Scientist: A methionine sits on a helix of our target, a cytochrome c from Cyanobacteriota, in a site made of helices and neighbouring loops. The target sequence is: MLVGVHHIQAADPYIQAVLTLEGHKERGQGIFQMNCAVCHGIEAQGEVGPSLLGVSARKSKAKLIRQVVSGETPPMPQFQPDPQDMADLLQYLETL

The starting design is an 89-residue helical minibinder: SRRLARMILQAVRIHSRAFTALLREQFAERTPAAIRKAIRDARIMLRYINRMIALLRAEGADPAIIREVQQIKREFYRRYQRLLRRALQ

Colleague: That methionine is the target's Met34. The structures here are models, so every effect on binding is a prediction, with nothing measured. Each round mutates the binder and compares it with the parent sequence, meaning the best design so far.

Scientist: The first round is I14R. Ile14, on the binder's first helix, rests against the target's Pro77. Does the mutation improve complementarity?

Colleague: Yes, predicted binding improves, and I14R is carried forward. Arg14 keeps the proline contact, reaches the target's Phe79 and hydrogen-bonds to its Asn35, while the binder's Met7 picks up the target's Met34. Arginine probably suits this spot because its long stem can cover nonpolar rings while its tip finds a polar partner.

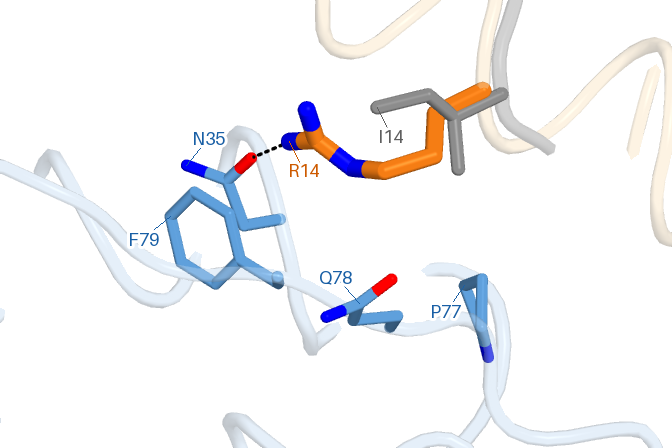
I14R beside the target's Asn35, Pro77 and Phe79, with the old side chain gray, the new one orange and target residues blue. Dashes in these pictures mark polar contacts in a single prediction; the description keeps to bonds found in a majority of the models.

Scientist: Phe19, on the same helix, lies against the target's Val38, Cys39 and Val48. Is F19M a gain-of-affinity mutation?

Colleague: No, predicted affinity drops sharply, and the model cannot place the binder reliably. A flexible methionine may be a poor substitute for a broad, rigid ring on this hydrophobic patch.

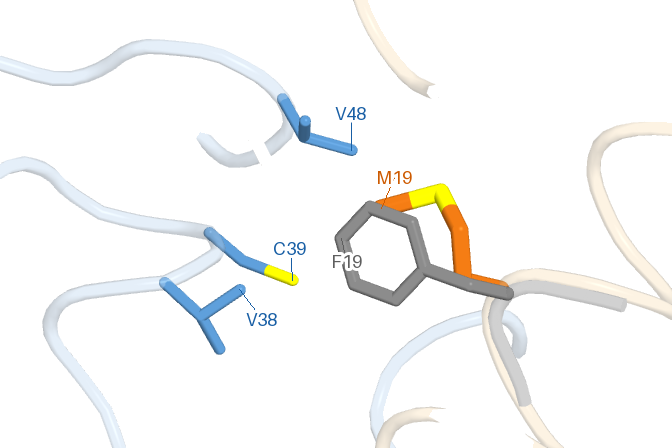
F19M with the target's Val38, Cys39 and Val48.

Scientist: On the binder's second helix, Tyr48 touches the target's Val38 and hydrogen-bonds to the backbone of its Met34. Is Y48W harmful or helpful?

Colleague: Harmful, in the prediction. Tryptophan still meets that valine, but the hydrogen bond disappears, and the binder's His15 stops nestling against the target's Asn35. The tyrosine hydroxyl seems to matter.

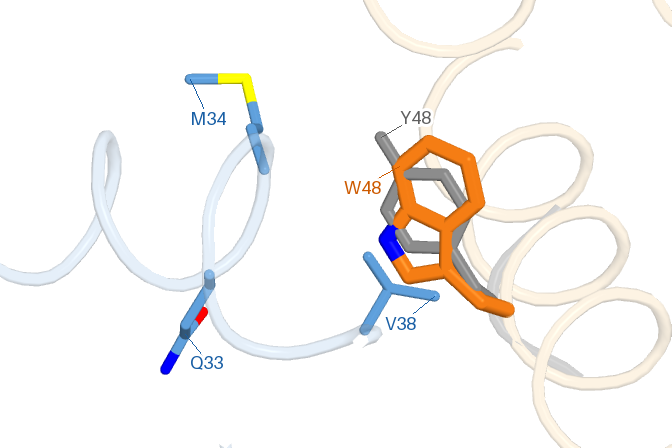
Y48W near the target's Gln33, Met34 and Val38.

Scientist: Back on the first helix, Leu22 contacts the target's Pro75. Does L22M make a better fit?

Colleague: No, computed binding is essentially unchanged, so leucine stays. Methionine keeps the proline and also reaches the target's Val48, but an extra contact need not bring a gain.

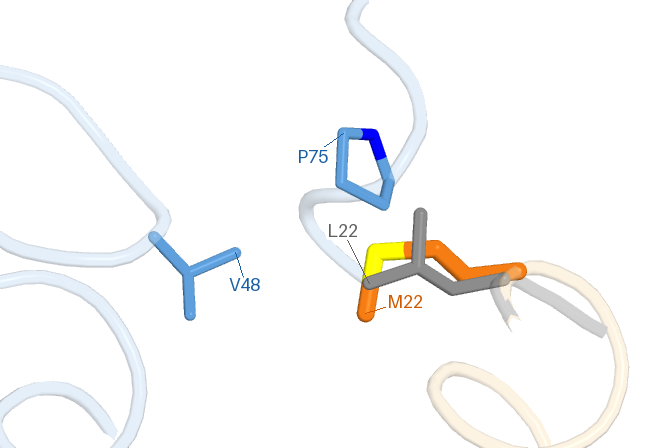
L22M with the target's Val48 and Pro75.

Scientist: Next come F19Y and R51V together. Phe19 covers the target's Val38, Cys39 and Val48, while Arg51, on the second helix, has no lasting contact. Does the pair raise affinity?

Colleague: No, expected affinity falls steeply, and no dependable binding arrangement emerges. Burying a hydroxyl in that nonpolar patch could be costly, though the two mutations cannot be judged separately.

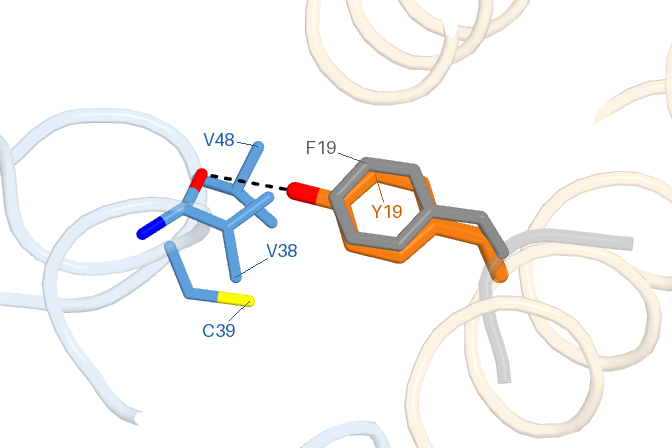
F19Y beside the target's Val38, Cys39 and Val48.

Scientist: The binder's Arg47, also on the second helix, makes no consistent contact with the target. Does R47Y hurt or help?

Colleague: It is predicted to hurt. Tyrosine finds no regular partner either, so the contacts leave this loss unexplained.

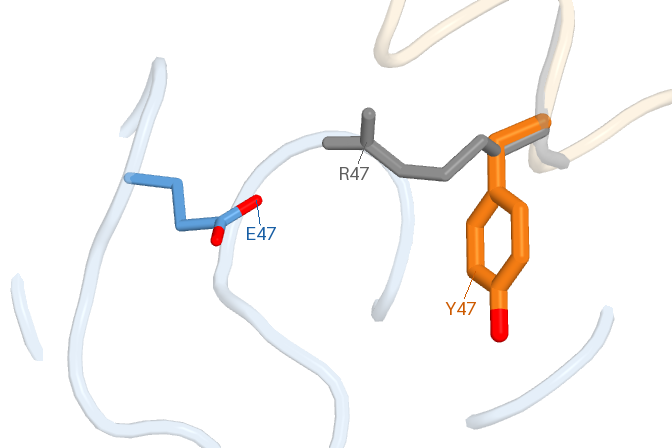
R47Y and the target's Glu47.

Scientist: Arg14 hydrogen-bonds to the target's Asn35 and lies over its Pro77 and Phe79. Does R14K improve the match?

Colleague: No, modelled binding worsens. Lysine keeps the target's Pro77 and bonds to the backbone of its Gln78, but gives up Asn35 and Phe79. The binder's Ile44 gains the target's Val48, without making up the difference. Positive charge alone appears insufficient; arginine's flat, branched tip probably counts.

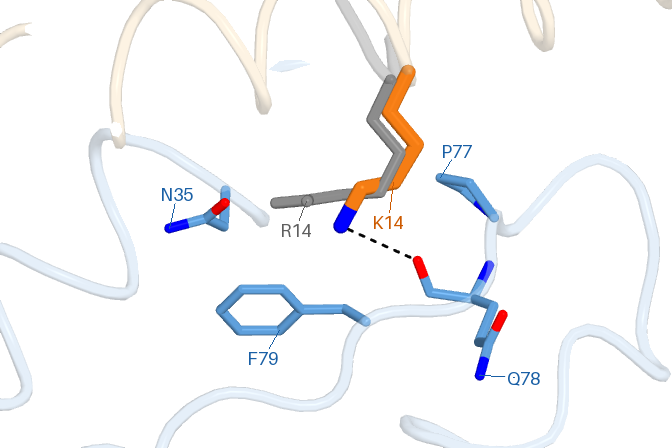
R14K among the target's Asn35, Pro77, Gln78 and Phe79.

Scientist: Now H15F with L55F. His15, on the first helix, hydrogen-bonds to the backbone of the target's Asn35 and sits against that residue and Val38. Leu55, on the second, only grazes the target's Met34. Is this a gain in affinity?

Colleague: No, the prediction is a large loss. Phe15 touches the target's Asn35, Val38 and Pro77 but cannot make the hydrogen bond, and Phe55 has no stable contact. The binder's Met7 and Ala18 also lose the target's Met34 and Pro77, respectively. The missing bond is a plausible cause, but either mutation could contribute.

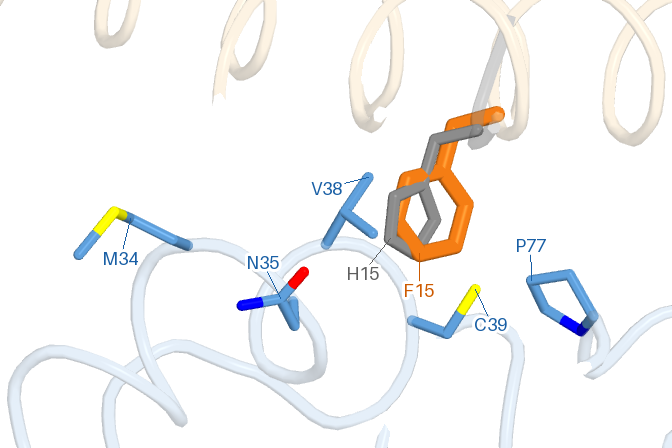
H15F with the target's Asn35, Val38 and Pro77.

Scientist: What about R14F, replacing the arginine that spans the target's Asn35, Pro77 and Phe79? Harmful or helpful?

Colleague: Very harmful, by the calculation, with the binder's placement left uncertain. Phenylalanine offers the asparagine no hydrogen bond. The original isoleucine offered none either, so the ring's bulk and shape may also be at fault.

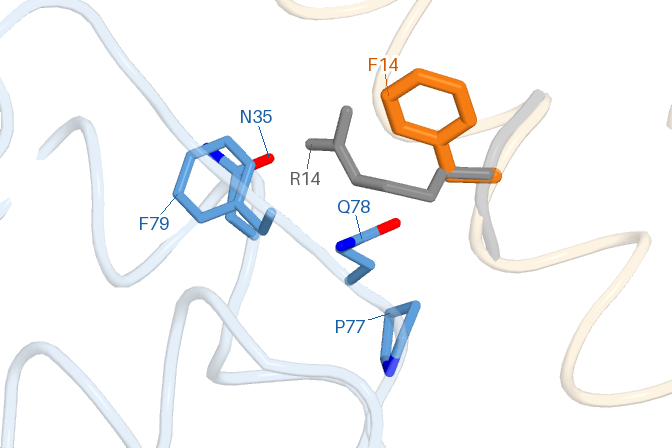
R14F near the target's Asn35, Pro77 and Phe79.

Scientist: Y48L replaces the binder tyrosine that meets the target's Val38 and bonds to its Met34 backbone. Does complementarity improve?

Colleague: No, predicted binding is much worse, and there is no trustworthy model of the complex. Leucine lacks both ring and hydroxyl. Taken with the tryptophan result, this suggests that the position needs tyrosine's reach and its polar tip.

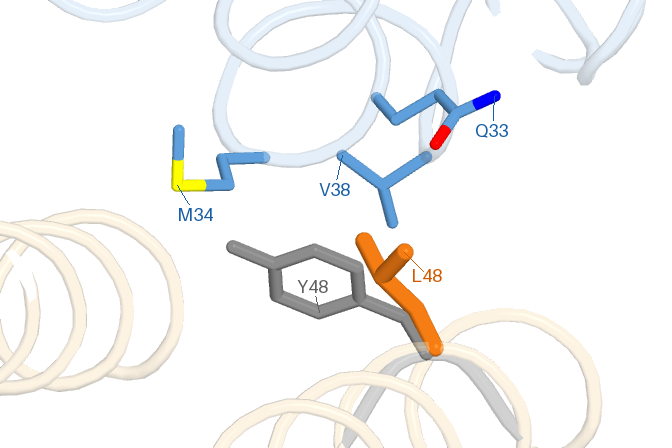
Y48L, overlaid on the parent's pose, with the target's Gln33, Met34 and Val38.

Scientist: Glu25, on the binder's first helix, has no persistent target contact. Is E25A a gain-of-affinity mutation?

Colleague: Yes, computed affinity improves, and E25A joins the parent sequence. Alanine makes no such contact either, so the interface offers no explanation. Its preference for helices might help, but that is conjecture.

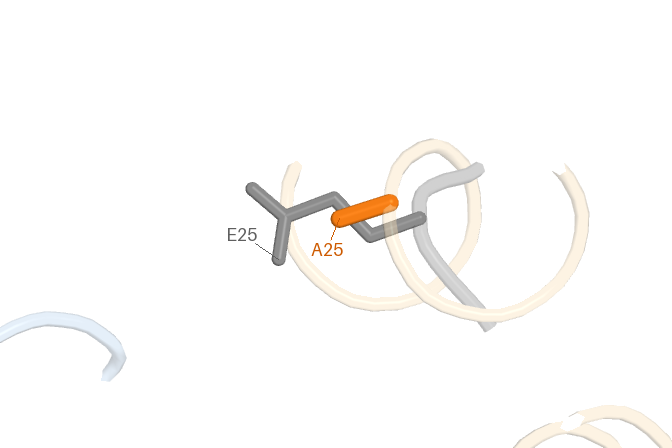
E25A, with no target residue near enough to draw.

Scientist: D41M and I44Y both fall on the second helix. Asp41 just brushes the target's Val48, and Ile44 rests on that valine and Val38. Is the pair harmful or helpful?

Colleague: Strongly harmful in the model, which settles on no convincing pose. Two larger side chains may crowd the valines, though neither can be blamed individually.

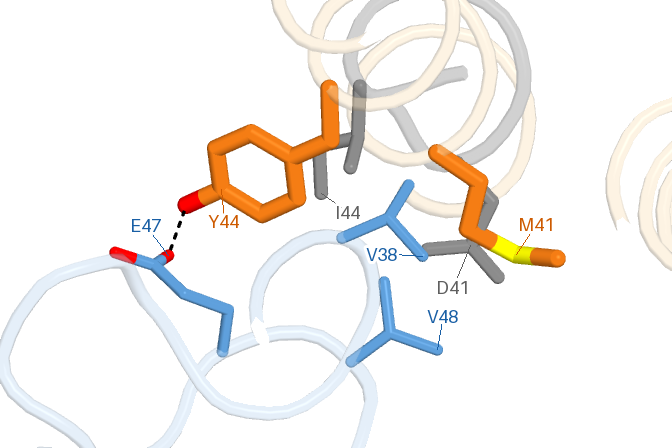
D41M and I44Y beside the target's Val38, Glu47 and Val48.

Scientist: In this parent sequence, His15 bonds to the target's Asn35 backbone and touches its Asn35, Val38 and Pro77. Does H15N improve the fit?

Colleague: Yes, binding is predicted to improve, and H15N is kept. Asparagine preserves the backbone bond and the Val38 contact. The binder's Ala11 now meets the target's Met34 and Asn35, and its Asp41 settles against the target's Val48. A smaller hydrogen-bonding group may let the helices sit closer to the target.

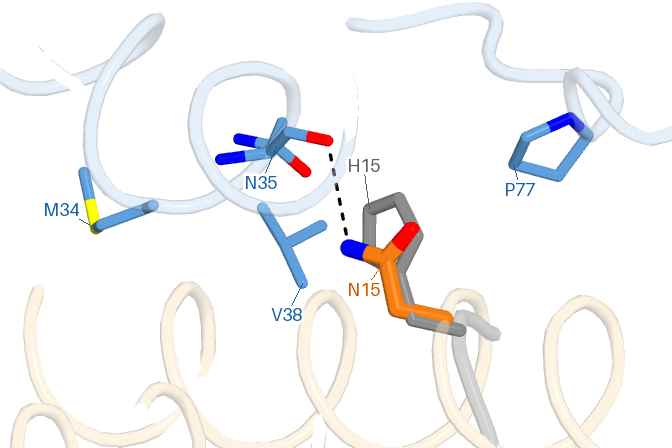
H15N among the target's Met34, Asn35, Val38 and Pro77.

Scientist: So Asp41 now leans on the target's Val48. Does D41L increase affinity?

Colleague: No, expected affinity is about the same, and aspartate remains. Leucine touches the same valine, so hydrophobicity apparently adds little here.

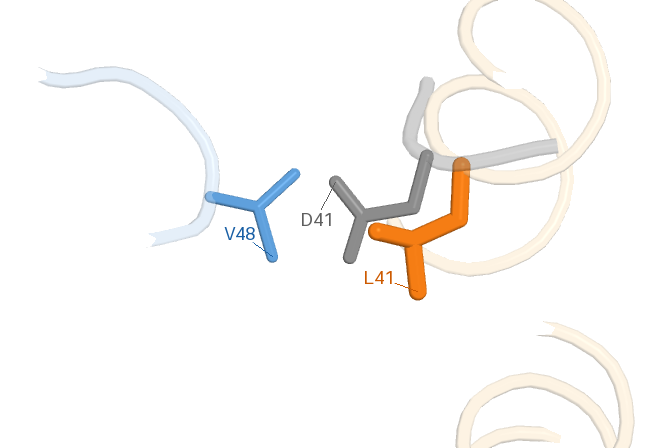
D41L next to the target's Val48.

Scientist: Arg79, on the binder's third helix, holds no steady contact with the target. Is R79D harmful or helpful?

Colleague: Neither; it is predicted to be roughly neutral and is not kept. Aspartate also stays clear of the target, which probably explains why reversing the charge matters so little.

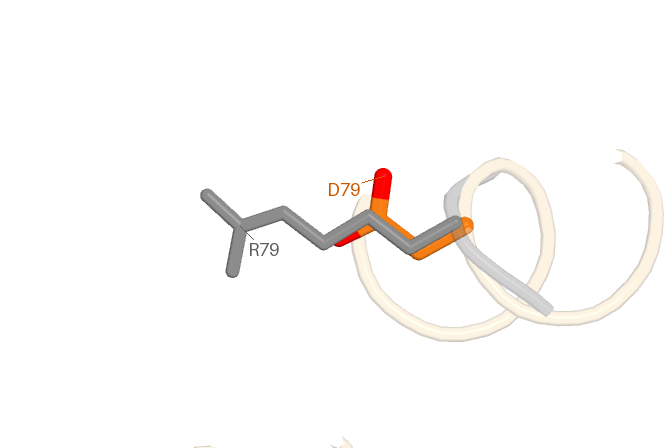
R79D, with no target residue within drawing range.

Scientist: Next is R3Y with R14H. Arg3, early in the first helix, forms salt bridges with the target's Asp82 and Asp85 but lies near its positively charged Arg27. Arg14 still engages the target's Asn35, Pro77 and Phe79. Does complementarity improve?

Colleague: No, modelled binding is far worse, with no reliable docking position. Histidine may be too short to do Arg14's job, consistent with the other replacements there, but the contribution of R3Y is unknown.

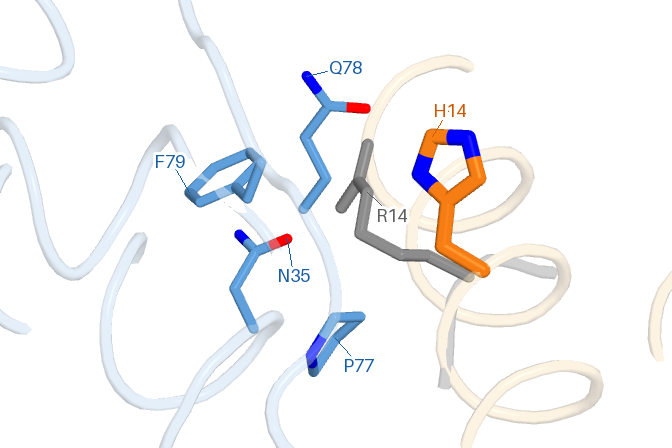
R14H, overlaid on the parent's pose, with the target's Asn35, Pro77 and Phe79.

Scientist: R3W with L55Q replaces that same Arg3, between the target's aspartates and its Arg27, along with Leu55, which now has no regular contact. Is this a gain in affinity?

Colleague: Yes, predicted affinity improves, and both enter the parent sequence. Trp3 lies against the target's Arg27, Ile31, Met34 and Asp85. Gln55 skims that methionine, while the binder's Leu4 and Ala11 lose touch with it. Trading salt bridges for a broad ring, and removing the repulsion between arginines, may explain the gain, but neither mutation appears alone.

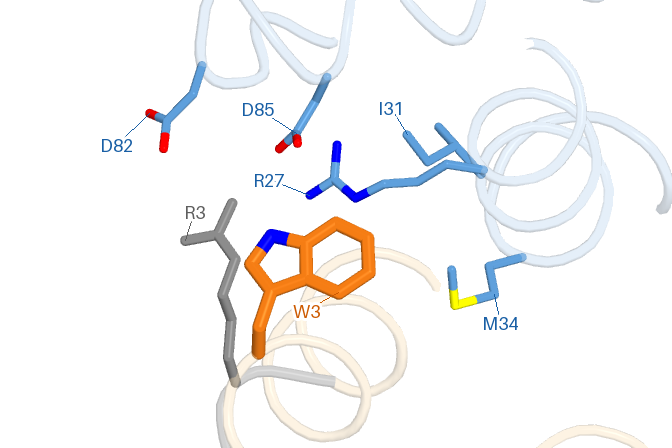
R3W with the target's Arg27, Ile31, Met34, Asp82 and Asp85.

Scientist: Leu22 still sits on the target's Pro75. Does L22V harm or help?

Colleague: Neither, as computed, so leucine is retained. Valine keeps the proline contact, although the binder's Ile44 loses the target's Val48. With methionine also tolerated, the position seems indifferent to modest changes in hydrophobic size.

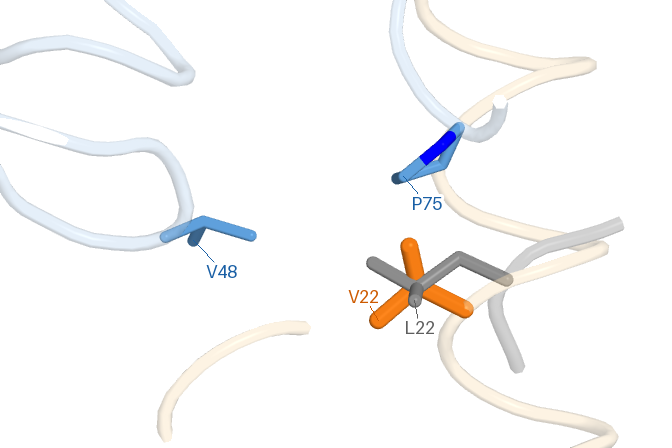
L22V beside the target's Val48 and Pro75.

Scientist: Ile8, on the first helix, contacts the target's Met34. Does I8F make the surfaces more complementary?

Colleague: No, predicted binding worsens. Phe8 still touches the methionine and the binder's Ala11 regains it, but Trp3 loses the target's Ile31, Met34 and Asp85. The larger ring probably displaces the tryptophan.

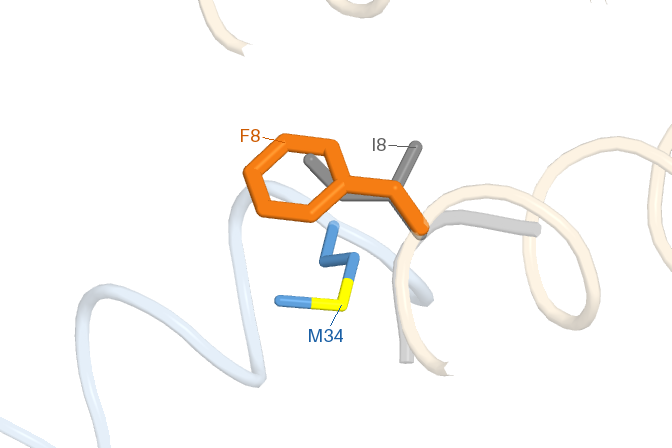
I8F against the target's Met34.

Scientist: Which design comes out best overall?

Colleague: The one carrying R3W, I14R, H15N, E25A and L55Q. It is predicted to bind far better than the start, with a confidently modelled interface. Its sequence is: SRWLARMILQAVRRNSRAFTALLRAQFAERTPAAIRKAIRDARIMLRYINRMIAQLRAEGADPAIIREVQQIKREFYRRYQRLLRRALQ

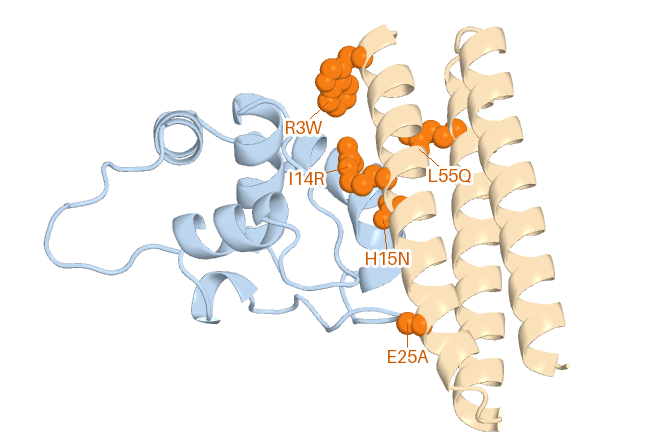
The final complex, with the target pale blue, the binder pale orange and side chains that differ from the start as orange spheres.

Scientist: What does this target want from a binder?

Colleague: The predictions favor hydrophobic cover with precisely placed hydrogen bonds. The binder's Trp3, Met7, Ile8 and Met52 gather around the target's Met34, whose backbone accepts a bond from the binder's Tyr48. The target's Asn35 is best served by arginine at binder position 14, which also covers the target's Pro77 and Phe79, and by a small hydrogen-bonding residue, asparagine, at 15. The patch formed by the target's Val38, Cys39 and Val48 favors phenylalanine at 19, flanked by the binder's Ile44, and the binder's Arg40 adds a salt bridge to the target's Glu47.

Position 22 accepts leucine, methionine or valine, 41 takes aspartate or leucine, and alanine is preferred to glutamate at 25 for unclear reasons. The models argue against replacing the binder's Arg14, Phe19 or Tyr48, putting tyrosine at 47, adding bulk at 8, or enlarging 41 and 44 together.